Engineer: The target is the antirestriction protein from Aeromonas veronii.

Target sequence: MLSIRGGSWEYCEDSLTGTWYMRPVDTSQSIHIAVFGNFFDEKVSPDAAGVIVTLFALNTLCYRFQNEPKVFEAFERLKEFAAKHQEGGAIYRAID

Starting nanobody, numbered sequentially along the chain: QVQLQESGGGLVQAGGSLRLSCAASGTNLSDNIVGWYRQAPGKERELVAGILSATVTLYADSVKSRFTISRDNAKNTVYLQMNSLKPEDTAVYYCAALDFAAGGEEYWGQGTQVTVSS

Computed backbone of the complex, before any changes:
Amino acid sequence: MLSIRGGSWEYCEDSLTGTWYMRPVDTSQSIHIAVFGNFFDEKVSPDAAGVIVTLFALNTLCYRFQNEPKVFEAFERLKEFAAKHQEGGAIYRAID
Amino acid sequence: QVQLQESGGGLVQAGGSLRLSCAASGTNLSDNIVGWYRQAPGKERELVAGILSATVTLYADSVKSRFTISRDNAKNTVYLQMNSLKPEDTAVYYCAALDFAAGGEEYWGQGTQVTVSS
Repeated sequence: MLSIRGGSWEYCEDSLTGTWYMRPVDTSQSIHIAVFGNFFDEKVSPDAAGVIVTLFALNTLCYRFQNEPKVFEAFERLKEFAAKHQEGGAIYRAID
Repeated sequence: QVQLQESGGGLVQAGGSLRLSCAASGTNLSDNIVGWYRQAPGKERELVAGILSATVTLYADSVKSRFTISRDNAKNTVYLQMNSLKPEDTAVYYCAALDFAAGGEEYWGQGTQVTVSS
């Protein structure tokens, strides 16, 4: 996993697949994430938090740029990455 | 030109409440991940809370249940409601926004001081 730091969020990329996401730079502690409507309110690692937040951001961009296959492809790749993640259960419950 | 302006800091007794505001111009905060960060003297800056859209919020473990982040899209403003304040919450609080629609540009406010006395 290739990680590029900047400010409050860092860019993470799987160089083999081009899957990417942003995660909080402060990785020392768990993060509580709440998703209204999904009844998700759990503590996750900063990495899982980054995957969840990026999935919601990409979903927003998909609606805005609905004719942009690169945005949809990035979203689908990150969902596949999430399915194999150590915290994949929590991630999929958050985005359900 | 994007600008973020924090307000609402000040001196408050332990157990008290404050509401911080982060008003934005030059970008729509609904297109951003918006976070509150704090830095106490001699300490590294740390994430306090974050919001993406109306539906996703994040909290550091130390402030969960005491602090609430929210957004008012009509005012292009993000709020941090801070309840049950403790002396260890004393810090400069910064608002920061990451604009996903503009290629990940990141913007910071100048900070607002929060001081919690016993």

Analyst: All structures and binding effects discussed here are computed, not measured.

Engineer: What happens with Leu58 to Asn, in the binder's CDR2?

Analyst: It is predicted to bind more weakly than the parent sequence, the best design so far, which stays unchanged. Leu58 rests against the target's Ile31, Ile33 and Val53. With Asn, the binder adopts a different pose and hydrogen bonds to target Lys70. A small polar amide probably suits that hydrophobic patch poorly.

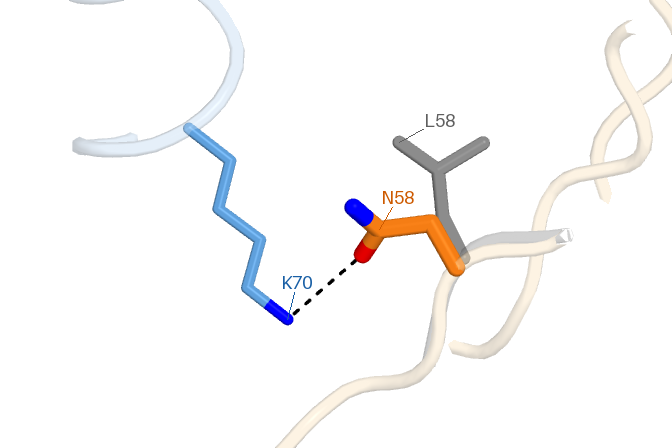
Leu58 to Asn near target Lys70, with the old binder laid onto the new pose, the old side chain gray, the new one orange and the target blue. The close-ups each come from a single predicted structure, whose polar contacts are dashed; the text follows the consensus of the predictions, so the two can differ.

Engineer: What about Ile33 to Val in CDR1, together with Leu58 to Ile?

Analyst: That design comes out far behind in the prediction. In the parent sequence, binder Ile33 touches target Trp9 and Val53, sharing Val53 with Leu58. The variant has no reliable pose, and this pair alone cannot show which mutation is responsible.

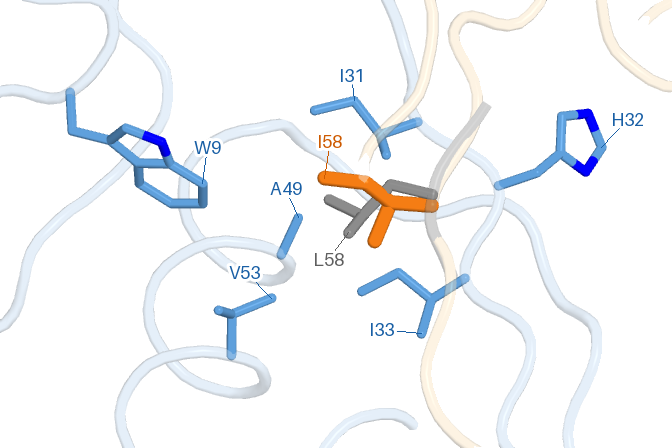
Leu58 to Ile, with target Trp9, Ile31, Ile33 and Val53.

Engineer: And Leu98 to Ala, in CDR3?

Analyst: Predicted binding is about the same, so Leu stays. Ala nearly loses the contact with target Trp9, while binder Val56 gains one with target Val35 and binder Glu106 hydrogen bonds to the Trp9 backbone. Those gains may offset the loss.

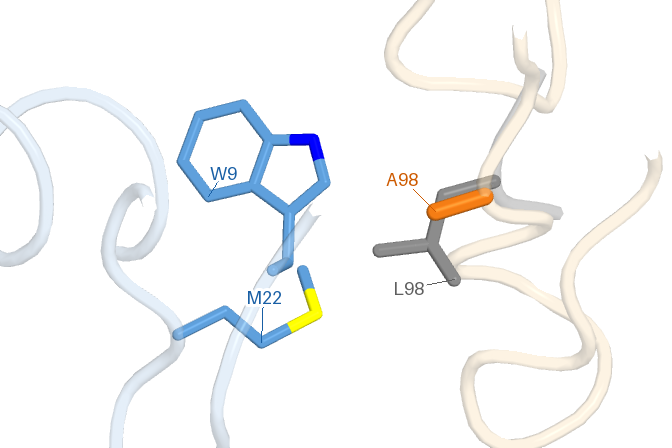
Leu98 to Ala beside target Trp9 and Met22.

Engineer: How does Leu58 to Val fare?

Analyst: It is expected to reduce affinity sharply, and no dependable pose emerges. Val is hydrophobic but shorter and branched near the backbone, so it may fail to reach across target Ile31, Ile33 and Val53.

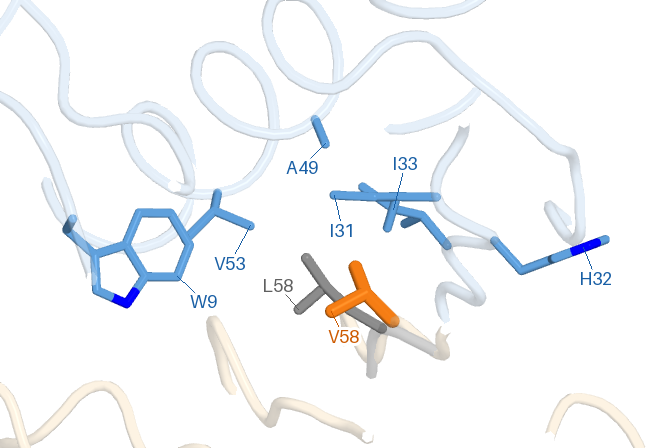
Leu58 to Val, laid onto the earlier pose, with target Ile31, Ile33 and Val53.

Engineer: What does Leu52 to Ile do in CDR2?

Analyst: It comes out about level in the prediction and is not kept. Leu52 touches Val53, Phe56 and Ala57 on a target helix, whereas Ile retains only Val53. A new contact between binder Val56 and target Val35 may compensate.

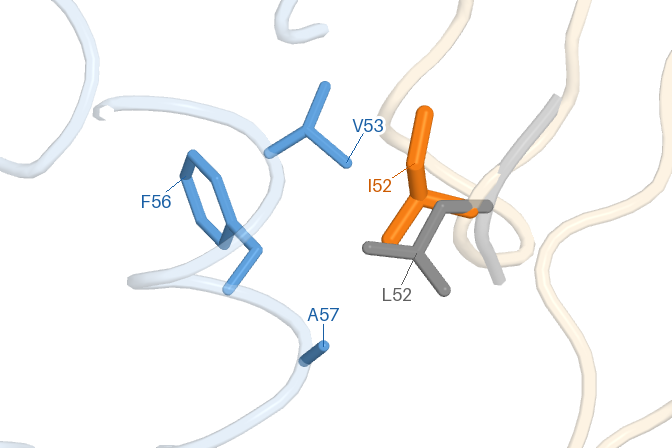
Leu52 to Ile with target Val53, Phe56 and Ala57.

Engineer: How about Asp31 to Tyr, in CDR1?

Analyst: That makes a poorer predicted binder. Asp31 forms a salt bridge with target Arg64. Tyr instead lies against target Ser8 and Trp9 in a different pose, hydrogen bonding to Ser8. The lost charge pair may help orient the binder.

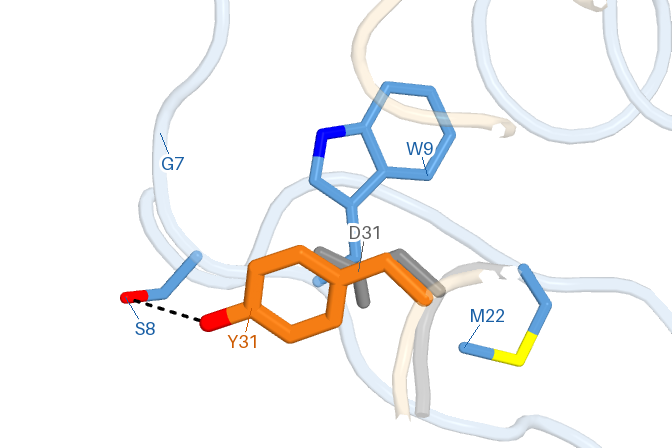
Asp31 to Tyr near target Ser8 and Trp9, with the old binder laid onto the new pose.

Engineer: What if Ile33 to Val comes alone?

Analyst: Expected affinity is essentially unchanged, so Ile stays. Val still reaches target Trp9 and Val53. Binder Leu47 gains target Ile31 and binder Phe100 gains target Trp20 and Thr54, while binder Leu52 loses Val53. This tolerance suggests that the earlier pair suffers from Leu58 to Ile, or from the combination.

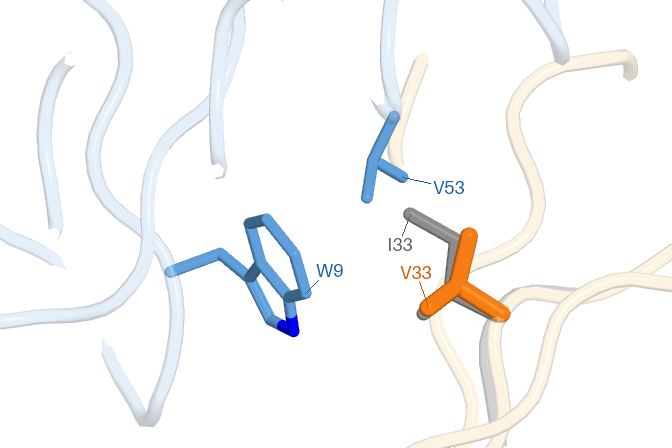
Binder Ile33 to Val beside target Trp9 and Val53.

Engineer: And Thr57 to Leu, in CDR2?

Analyst: It is predicted to bind more tightly and becomes the parent sequence. Both residues make a backbone hydrogen bond with Ala34 on a target strand, but Leu also packs against target Phe36. That nonpolar contact plausibly explains the gain. Elsewhere, binder Val56 picks up target Val35, and binder Leu52 loses target Val53.

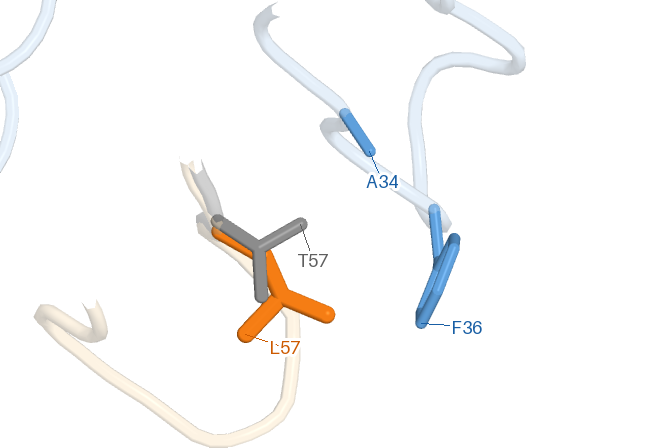
Thr57 to Leu with target Ala34 and Phe36.

Engineer: What does Asp31 to Glu do on that background?

Analyst: It comes out behind in the prediction. Glu keeps the salt bridge with target Arg64 and adds packing against it, so the contacts do not explain the decline.

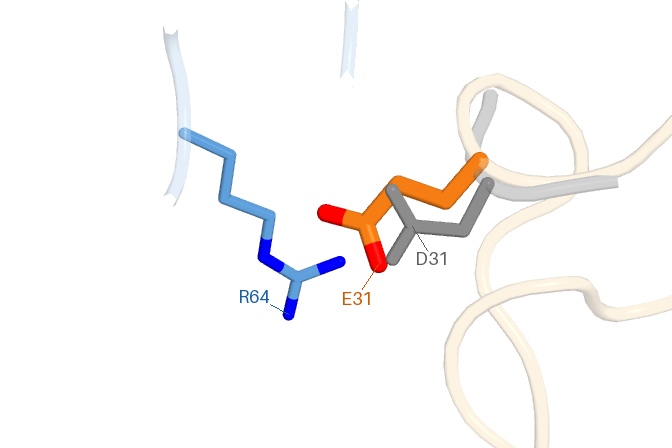
Asp31 to Glu beside target Arg64.

Engineer: What about Leu57 to Ile with Leu58 to Lys?

Analyst: The pair gives a much poorer predicted binder, with no trustworthy pose. Lys would bring a charge to the hydrophobic patch under Leu58, a plausible cost. However, Ile might also disturb the contact with target Phe36, and the effects cannot be separated.

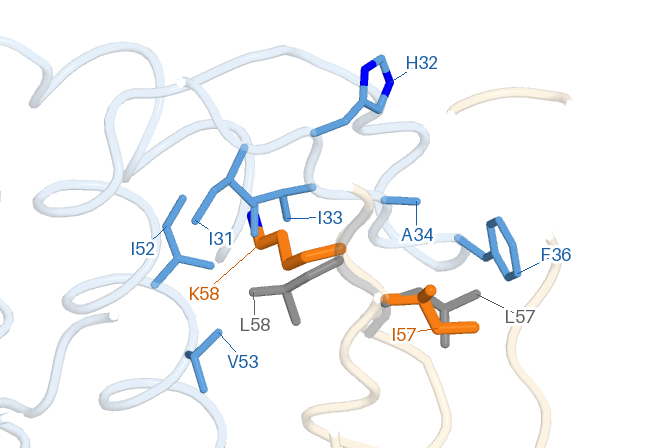
Leu57 to Ile and Leu58 to Lys, laid onto the earlier pose, with target Ile31, Ile33, Phe36 and Val53.

Engineer: And Asp31 to Glu with Leu58 to Tyr?

Analyst: This design is predicted to bind far more weakly. Its placement is too uncertain to tell what becomes of the salt bridge or the hydrophobic packing. Glu31 is already unfavorable alone, and the larger drop suggests that Tyr adds a cost, perhaps by burying its hydroxyl among nonpolar side chains.

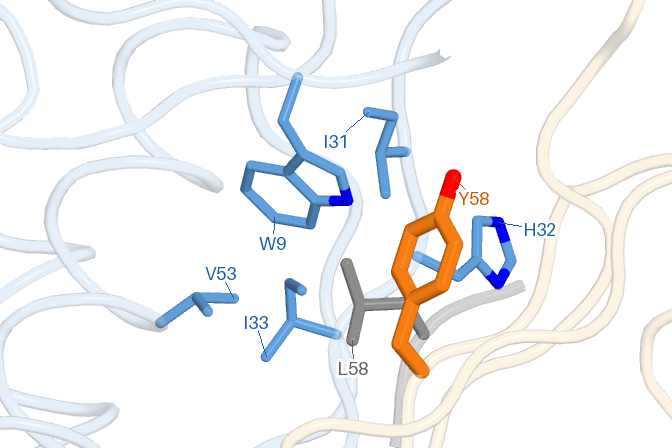
Leu58 to Tyr with target Trp9, Ile31, Ile33 and Val53.

Engineer: How does Leu58 to Trp fare alongside Glu106 to Pro in CDR3?

Analyst: It comes out ahead in the prediction, and both mutations enter the parent sequence. Trp58 keeps target Ile31, Ile33 and Val53 and extends to target Trp9. Pro106 gives up Glu's contact with target Gly7 and hydrogen bonds to target Ser8, which it only grazes. The backbones of binder Leu47 and Gly104 gain hydrogen bonds to target Asp26 and Tyr11, respectively, while binder Val56 loses target Val35. The broad indole may cover the patch better, though this design isolates neither mutation.

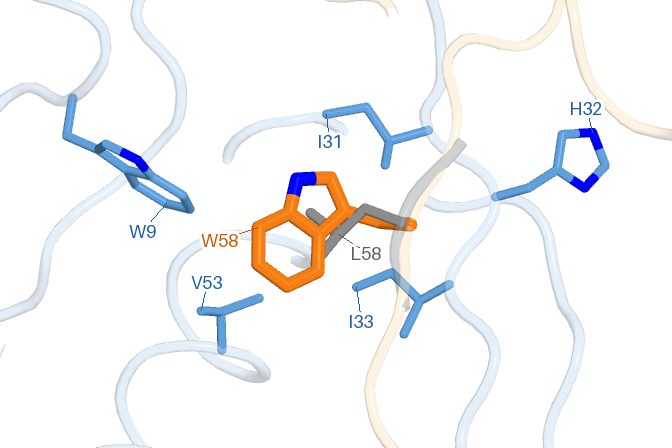
Leu58 to Trp with target Trp9, Ile31, Ile33 and Val53.

Engineer: What happens with Leu57 to Val?

Analyst: Predicted affinity holds steady, and Leu is retained. Val preserves both the backbone bond to target Ala34 and the packing with Phe36, so a smaller nonpolar side chain seems sufficient.

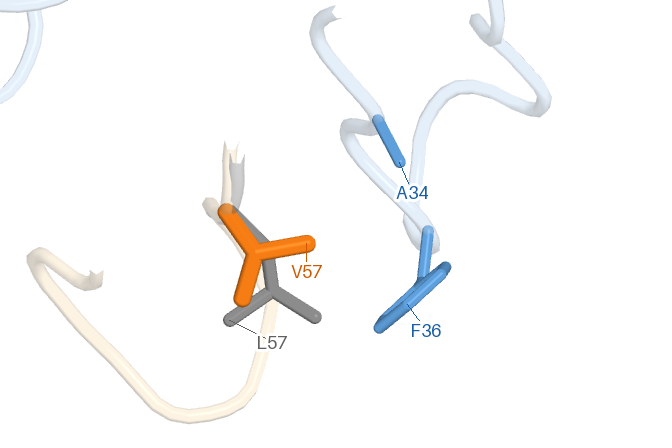
Leu57 to Val beside target Ala34 and Phe36.

Engineer: And Leu52 to Ile with Tyr59 to Pro, both in CDR2?

Analyst: Together they are expected to reduce affinity greatly, leaving no reliable pose. In the parent sequence, Leu52 touches target Phe56 and Ala57, and Tyr59 pairs its backbone with target His32. Since Ile52 is tolerated on an earlier background, Pro is the likelier cause: it lacks an amide hydrogen and restricts the backbone, which can disrupt strand pairing.

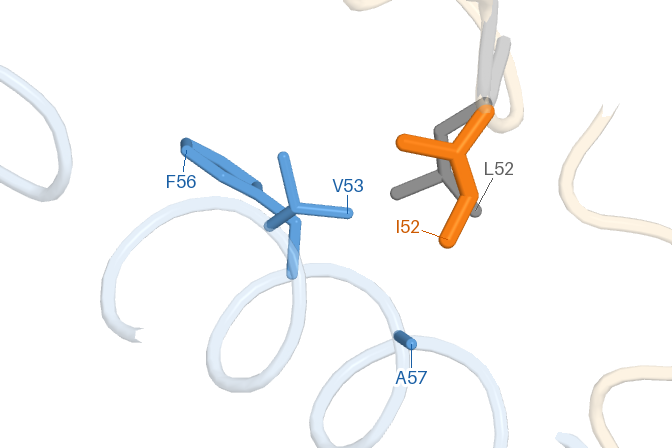
Leu52 to Ile, laid onto the earlier pose, with target Val53, Phe56 and Ala57.

Engineer: What about Val56 to Gly, also in CDR2?

Analyst: It falls far behind in the prediction and cannot be placed with confidence. Val56 leans on target Phe56. Gly removes that side chain and makes the backbone more flexible, and either change could unsettle this stretch.

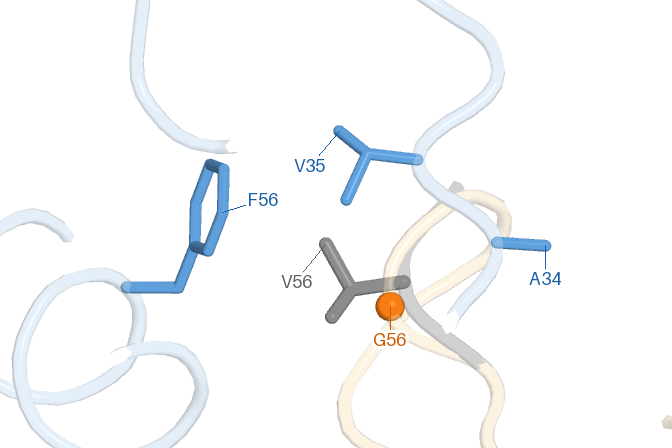
Val56 to Gly, laid onto the earlier pose, with target Ala34, Val35 and Phe56.

Engineer: How does Tyr59 to Glu do with Gly104 to Ala in CDR3?

Analyst: It is a far poorer predicted binder. Glu59 keeps the backbone bond with target His32, but Ala104 loses the one to target Tyr11. The binder's framework residues Asp61 and Ser62 also lose hydrogen bonds to target Ser30 and Gln29, although binder Phe100 gains target Met22. The lost bonds may explain the drop, but neither mutation can be singled out.

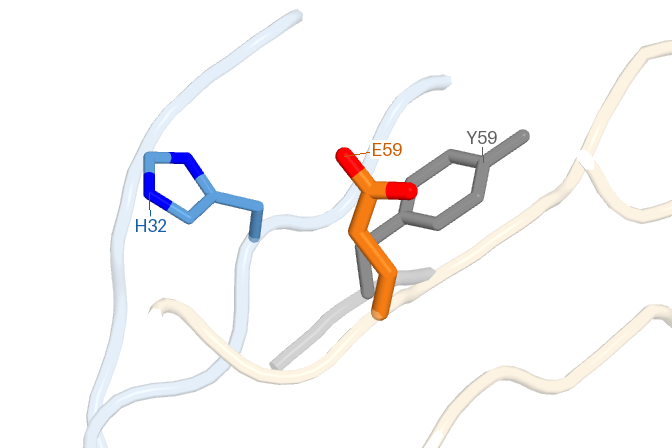
Tyr59 to Glu beside target His32.

Engineer: And Val56 to Leu?

Analyst: It is predicted to bind about equally well, so Val stays. Leu keeps target Phe56 and adds Val53. Taken with the Gly result, this suggests that a nonpolar side chain matters here but extra bulk adds little.

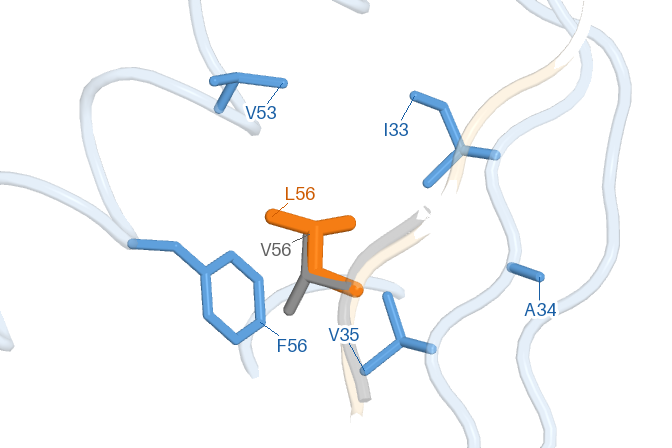
Val56 to Leu with target Val35, Val53 and Phe56.

Engineer: What does Leu98 to Phe do?

Analyst: This mutation is expected to reduce affinity. Phe contacts target Met22 instead of Trp9, and the backbone bonds from binder Leu47 and Gly104 to target Asp26 and Tyr11 disappear, though binder Val56 regains target Val35. With Ala tolerated earlier, the ring may simply be too bulky.

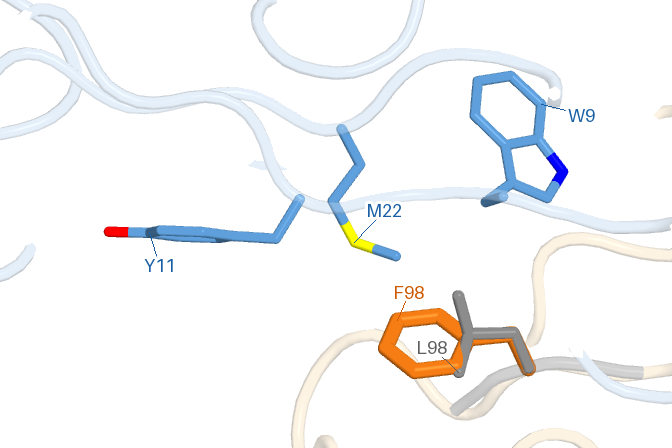
Leu98 to Phe with target Trp9, Tyr11 and Met22.

Engineer: What about Pro106 to Glu?

Analyst: The reversion is expected to enhance affinity and is carried forward. Where Pro only brushes target Ser8, Glu packs against it and hydrogen bonds to its side chain and to the backbone of Gly7 and Ser8. Binder Gly104 loses its bond to target Tyr11, but a carboxylate seems well suited to this loop's hydrogen bond donors. The design also isolates Leu58 to Trp as a predicted gain, since nothing else separates it from the design with Thr57 to Leu alone.

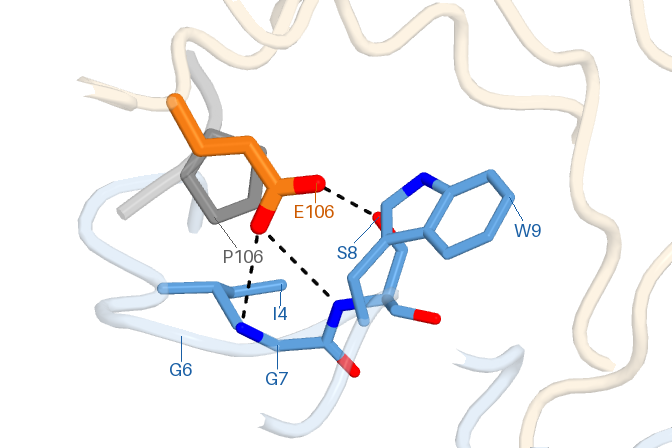
Pro106 to Glu with target Gly7, Ser8 and Trp9.

Engineer: Which design is best overall?

Analyst: The one carrying Thr57 to Leu and Leu58 to Trp. It comes out far ahead of the start in the prediction, with a confidently modelled interface.

Final sequence: QVQLQESGGGLVQAGGSLRLSCAASGTNLSDNIVGWYRQAPGKERELVAGILSATVLWYADSVKSRFTISRDNAKNTVYLQMNSLKPEDTAVYYCAALDFAAGGEEYWGQGTQVTVSS

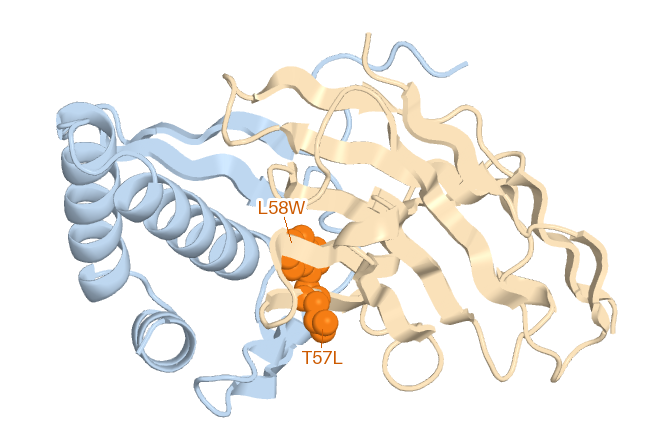
The whole final complex, with the target pale blue, the binder pale orange and the changed side chains, Leu57 and Trp58, as orange spheres.

Engineer: What does this target want from a binder?

Analyst: The predictions favor a CDR2 that runs along the target's strand, with binder positions 55, 57 and 59 making backbone hydrogen bonds to target Phe36, Ala34 and His32. Nonpolar side chains complete the fit. Binder position 58 does best with Trp, spanning target Trp9, Ile31, Ile33 and Val53. Leu or Val suits both position 57, against target Phe36, and position 56, against target Phe56.

Around that core, the predictions favor binder Asp31 opposite target Arg64 and binder Glu106 at target Gly7 and Ser8. The binder has some latitude for Ile or Val at 33, Leu or Ile at 52, and Leu or Ala at 98. Its Phe100 lies against the target helix, and its framework residues Asp61 and Lys64 engage target His32 and Asp41, though no mutation tests these three.

The single mutations the predictions disfavor are Asn or Val at 58, Gly at 56, Tyr or Glu at 31, Phe at 98 and Pro at 106. Ile, Lys or Tyr at 58, Pro or Glu at 59, and Ala at 104 also look worth avoiding, with less certainty because each appears only beside another mutation.